# A minibinder against a Pseudomonadota abasic site processing protein

The surface this binder covered on the abasic site processing protein from Pseudomonadota combined a loop tryptophan, a nearby proline and a helical stretch rich in arginine and histidine. The 69-residue minibinder met it mainly with its second and third helices.

Target sequence: MCGRFTITSPPEAMRGLFGYVDQPNFPPRYNIAPTQPVPIVLFEGGRRRFLLVRWGLVPSWAKEMPQSLLINARAETIAEKPSFRGAFRHHRALMPADGFYEWKTVGKGTKQPFLIRRRDGKPFAMAAIWDTWMPSGGSELDSCAVVTTEANETLAPIHHRMPVILDEKDWPRWLDPAATEKELLALLRPAPDDLLEAIPVSTRINRVANDDASLQTPELVAPESEKPARKKAPEPDTRQMGLF

Starting binder: DEYEEFANIMKKFLGDEYDEEDYKQFYMMLEFARDRGFNWRQFRRFLEYNLGGLLTEEHYEEIRRFYER

All structures and binding outcomes here were computed, and none was measured.

## Helix 2 and the loop leading into it

The p.Gln25Asp mutant was predicted to engage the target more strongly than the starting design. In binder helix 2, Gln25 had hydrogen-bonded to target Trp61 and rested against target Pro82. Aspartate touched both rings and hydrogen-bonded to target Ser83, suggesting that a short acceptor suited that hydroxyl. Binder Met28 also gained contact with target Trp61 and Lys63, although binder Tyr18 and Asn50 each lost an interaction. Asp25 was carried forward.

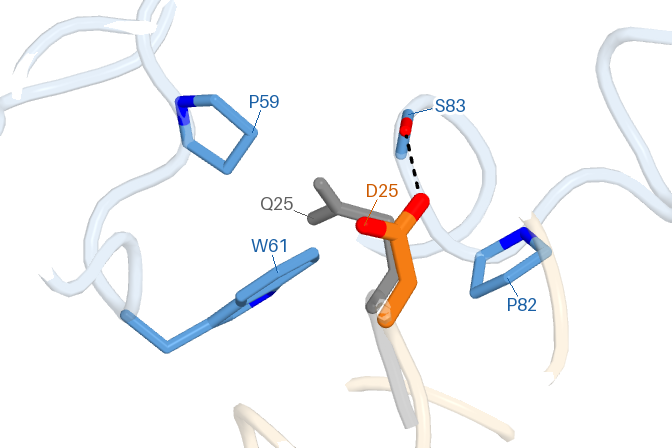
Binder p.Gln25Asp, with the old side chain gray, the new one orange, and target Pro59, Trp61, Pro82 and Ser83 blue. Only one of the repeated predictions is pictured each time, with dashes for its possible hydrogen bonds; the discussion ignores those that don't recur across predictions.

For the binder carrying p.Ile9Val/p.Phe26Tyr, predicted association was on par with the best design so far. Position 9, in binder helix 1, made no stable target contact with either side chain, and both rings at position 26 lay against target Pro82. The pair was not kept.

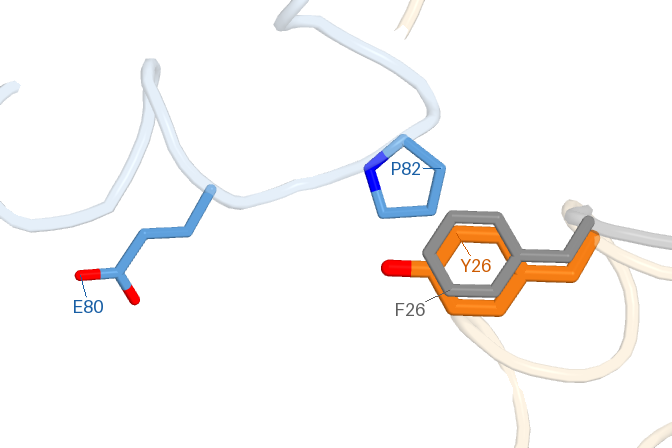
Binder p.Phe26Tyr beside target Glu80 and Pro82.

Modeled next was p.Ile9Val/p.Asp19Glu, which appeared to enhance binding. Binder loop residue Asp19 had formed a salt bridge with target Lys81, whereas glutamate only grazed it. Binder Val9 had no lasting contact, and Tyr18 lost its packing against target Pro82. These contacts did not explain the gain, and neither replacement could be credited alone. Both were kept.

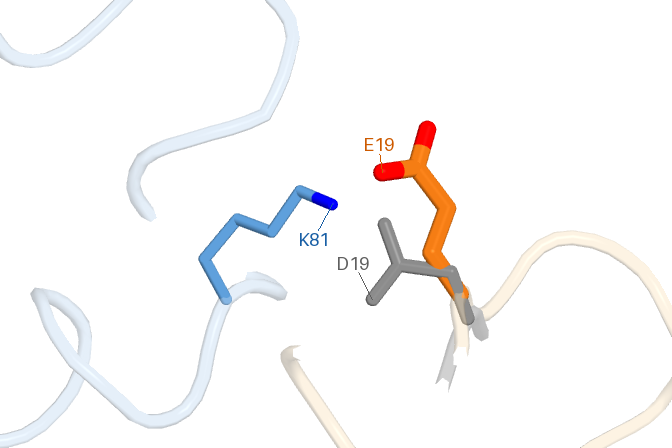
Binder p.Asp19Glu beside target Lys81.

On that background, p.Phe26Tyr seemed to hurt predicted binding severely and was dropped. The ring still met target Pro82, so the contacts offered no explanation. This mutant differed from the earlier, tolerated Tyr26 mutant only at binder position 19, suggesting that the cost of the added hydroxyl depended on its surroundings.

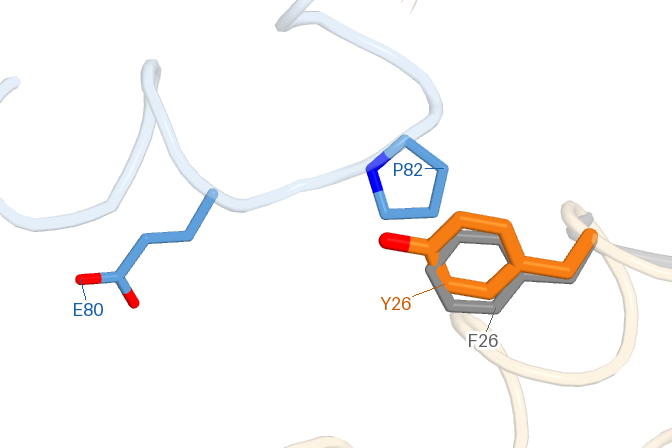
Binder p.Phe26Tyr with target Glu80 and Pro82.

## Around the target tryptophan and the neighboring helix

The call for p.Glu19Phe/p.Phe46Met was that predicted binding went sharply down. Binder Phe46, in helix 3, had packed against target Trp61, while Glu19 had hardly reached the target. The mutant could not be placed reliably. Trading an aromatic partner of the tryptophan for a flexible chain may have mattered, but so may putting a hydrophobic ring in an acidic loop. Neither was kept.

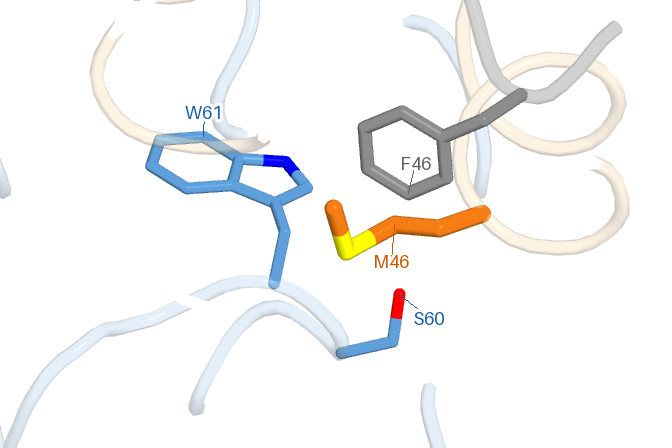
Binder p.Phe46Met near target Ser60 and Trp61.

The p.Phe38Tyr mutant's engagement was expected to remain steady. This binder loop position had no consistent target contact with or without the hydroxyl, and phenylalanine stayed.

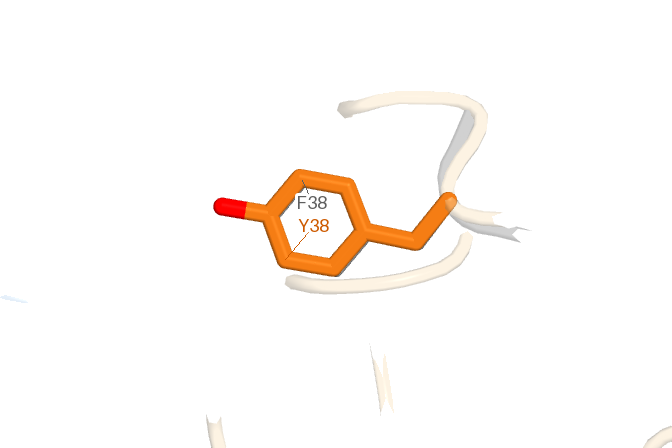
Binder p.Phe38Tyr, with no target residue near enough to draw.

With p.Asp25Trp, modeled association was disfavored relative to the best design so far. The indole spread across target Pro59, Trp61, Pro66, Leu70, Pro82 and Ser83 but gave up the hydrogen bond to Ser83. Binder Met29 also came off target Pro82, and binder Arg36 lost its bond to the target Met134 backbone. The broader coverage apparently did not repay those losses here, and Asp25 stayed.

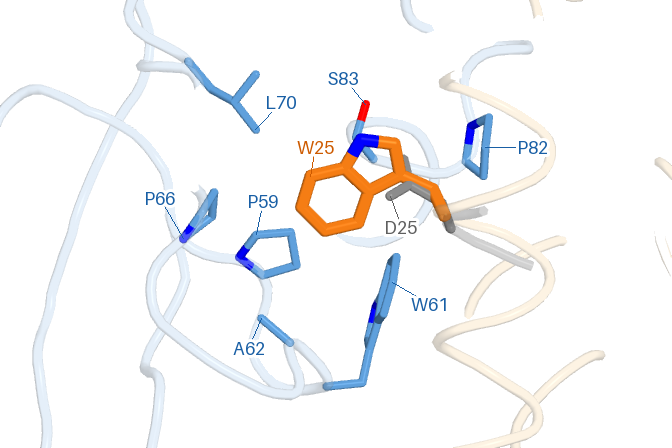
Binder p.Asp25Trp among target Pro59, Trp61, Pro66, Leu70, Pro82 and Ser83.

When p.Leu51Gln was modeled, it appeared to impair binding greatly. Leu51, in binder helix 3, had hydrogen-bonded through its backbone to target Arg85, and the mutant had no trustworthy bound arrangement. Glutamine offers the same backbone, so the hydrophobic side chain may have been holding that segment in position. Leucine was retained.

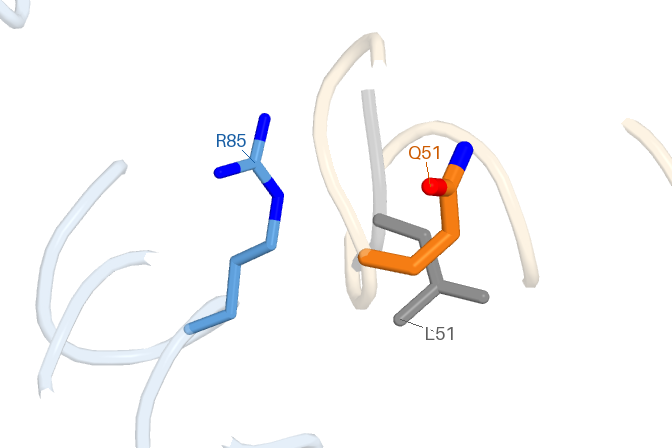
Binder p.Leu51Gln, laid onto the earlier design's pose, beside target Arg85.

The p.Met28Ala replacement seemed to help predicted binding. In binder helix 2, methionine had touched target Trp61, Ala62 and Lys63. Alanine touched only Trp61, while binder Asp25 gained a hydrogen bond to the target Ser83 backbone. The smaller side chain, which also favors helices, perhaps let helix 2 settle better against the target. Ala28 joined the best design so far.

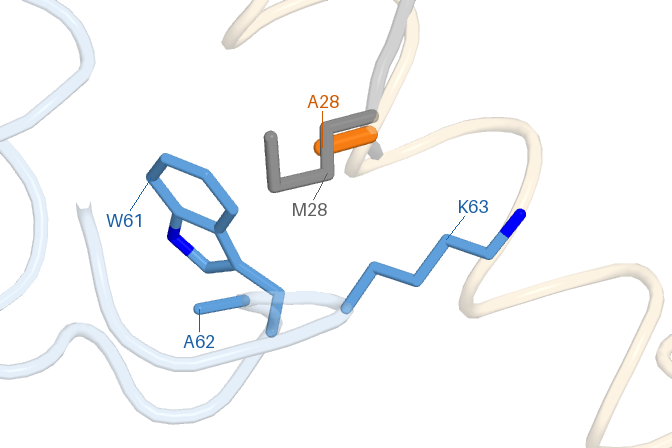
Binder p.Met28Ala against target Trp61, Ala62 and Lys63.

For p.Phe26Tyr on the Ala28 background, computed binding was far down. Contact with target Pro82 persisted, but binder Asp25 lost its bond to the target Ser83 backbone, and binder Asn50 lost its backbone bond to target Gly86. Accommodating the hydroxyl may have shifted both helices in this setting. Phe26 stayed.

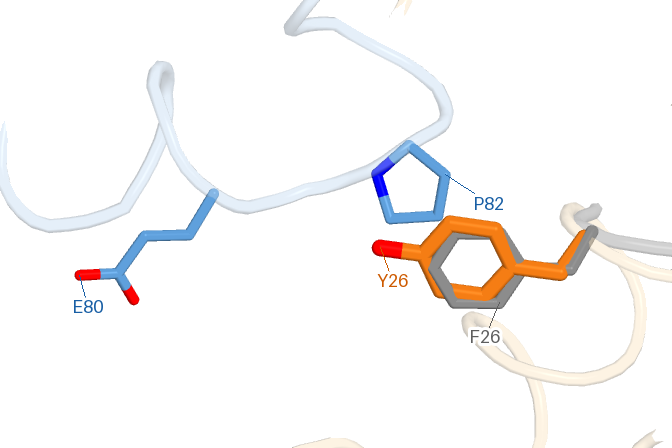
Binder p.Phe26Tyr next to target Glu80 and Pro82.

## Helix 3 and the supporting helix 1

The p.Tyr49Leu mutant's engagement was predicted to fade greatly. Like tyrosine, leucine in binder helix 3 leaned on target His90 and made backbone hydrogen bonds to target Arg89 and His90. Elsewhere, binder Leu51 gained contact with target Pro82, and Asp25 lost its bond to the target Ser83 backbone. A flat ring may have seated the binder better than a branched chain, though the local contacts did not show it. Tyr49 was kept.

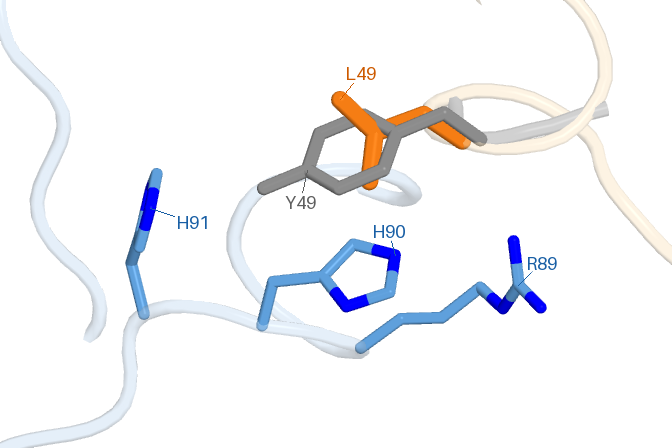
Binder p.Tyr49Leu beside target Arg89, His90 and His91.

For the binder with p.Phe13Ile, computed association roughly matched the best design so far. Neither side chain at this helix 1 position held a target contact. The backbone bonds from binder Asn50 and Leu51 to target Gly86 and Arg85 disappeared, so losing those bonds was not always costly. The replacement was not adopted.

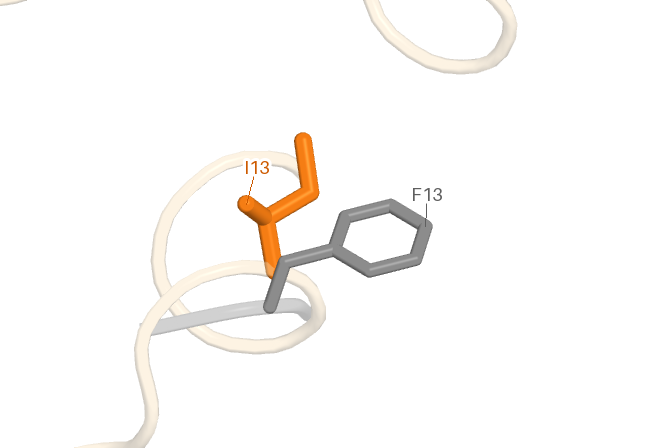
Binder p.Phe13Ile, with no target residue within drawing range.

## The face of helix 2 and the interface rim

Modeled with Ala28 in place, p.Asp25Trp appeared to leave binding about unchanged. Tryptophan covered the same target patch as before, plus Ala62, while the hydrogen bonds to target Ser83 and the contact of binder Met29 with target Pro82 were lost. The smaller neighbor at position 28 may have given the indole room to compensate through packing. Asp25 remained.

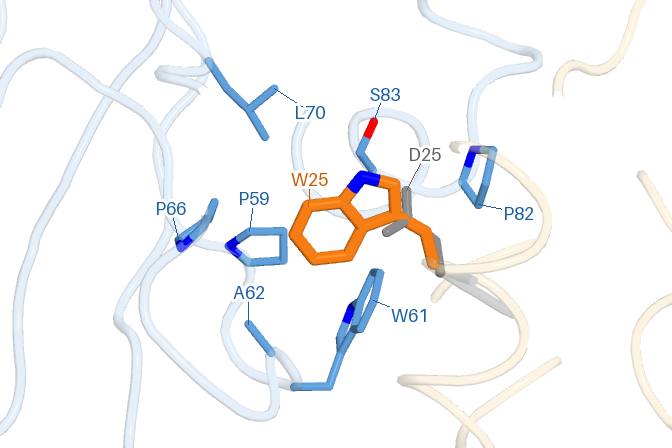
Binder p.Asp25Trp with target Pro59, Trp61, Ala62, Pro66, Leu70, Pro82 and Ser83.

The combination p.Asp25Trp/p.Phe26Tyr seemed to hurt predicted binding. Binder Trp25 again traded hydrogen bonds for broad packing, and Tyr26 stayed against target Pro82. Binder Asn50 gained a hydrogen bond to target Trp61, but Tyr18 lost its bond to the target Glu80 backbone and Met29 left Pro82. Since Trp25 alone had been neutral on this background, adding tyrosine was the likely cause. The pair was discarded.

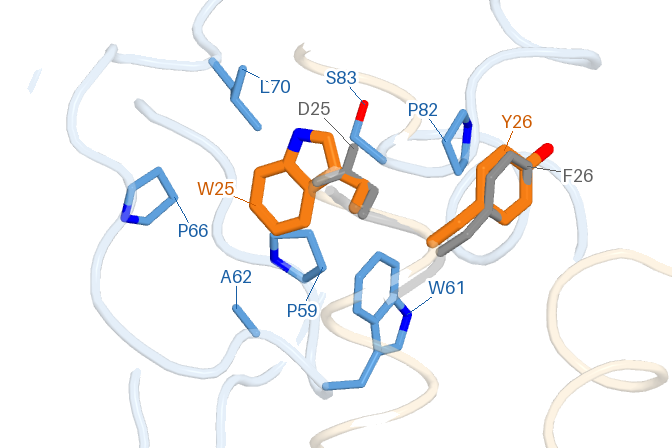
Binder p.Asp25Trp/p.Phe26Tyr with target Pro59, Trp61, Pro66, Leu70, Pro82 and Ser83.

The call for p.Leu54Tyr was a steep fall in predicted binding. Leu54, in a binder loop, had lain against target Arg85, and the mutant yielded no dependable placement. Leucine can cover the aliphatic stem of an arginine, and a longer, rigid ring may not have fitted there. Leu54 stayed.

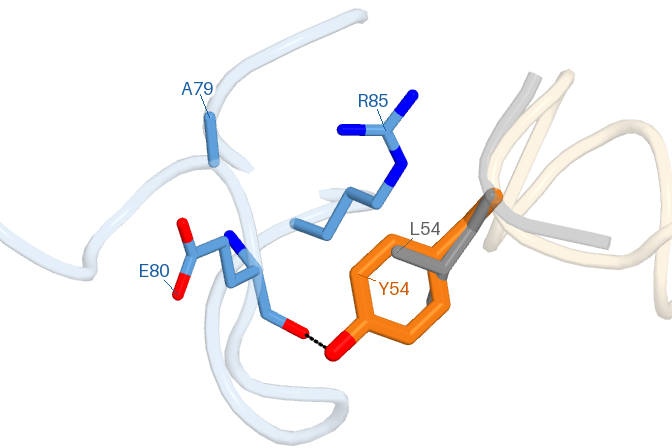
Binder p.Leu54Tyr near target Ala79, Glu80 and Arg85.

The p.Arg34Lys mutant's engagement was expected to hold steady. This replacement in binder helix 2 preserved the positive charge, and neither residue contacted the target consistently. It was not carried forward.

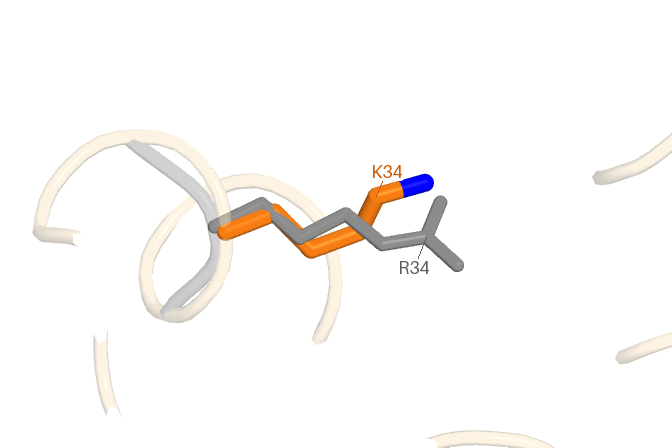
Binder p.Arg34Lys, with no target residue close enough to show.

## What this surface wants from a binder

The best design overall carried p.Ile9Val/p.Asp19Glu/p.Gln25Asp/p.Met28Ala. It was predicted to bind far better than the starting design, with a confidently modeled interface.

Final binder: DEYEEFANVMKKFLGDEYEEEDYKDFYAMLEFARDRGFNWRQFRRFLEYNLGGLLTEEHYEEIRRFYER

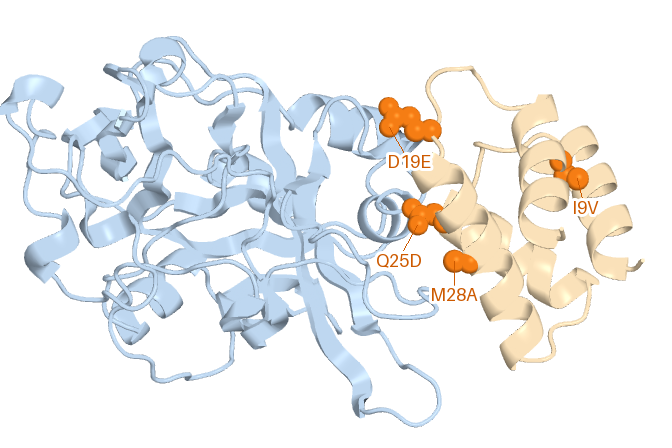
The whole final complex, with the target pale blue, the binder pale orange and the side chains that differ from the start as orange spheres.

The predictions favored a hydrophobic face around target Trp61 and Pro82, built from binder Phe26, Met29, Phe32 and Phe46, with a small alanine at 28. At binder position 25 they favored aspartate bonding to target Ser83, while tryptophan at best broke even. Binder Asp22 and Glu31 flanked this face with salt bridges to target Lys81 and Lys63, though they, like Met29 and Phe32, were never varied. Val9 and Glu19 were favored as a pair, for no evident structural reason.

Along the target helix, the predictions favored an aromatic binder Tyr49 against His90 and leucines at binder positions 51 and 54 near Arg85. They argued against leucine at 49, glutamine at 51, tyrosine at 54, the Phe19/Met46 pair and, in every background containing Glu19, tyrosine at 26.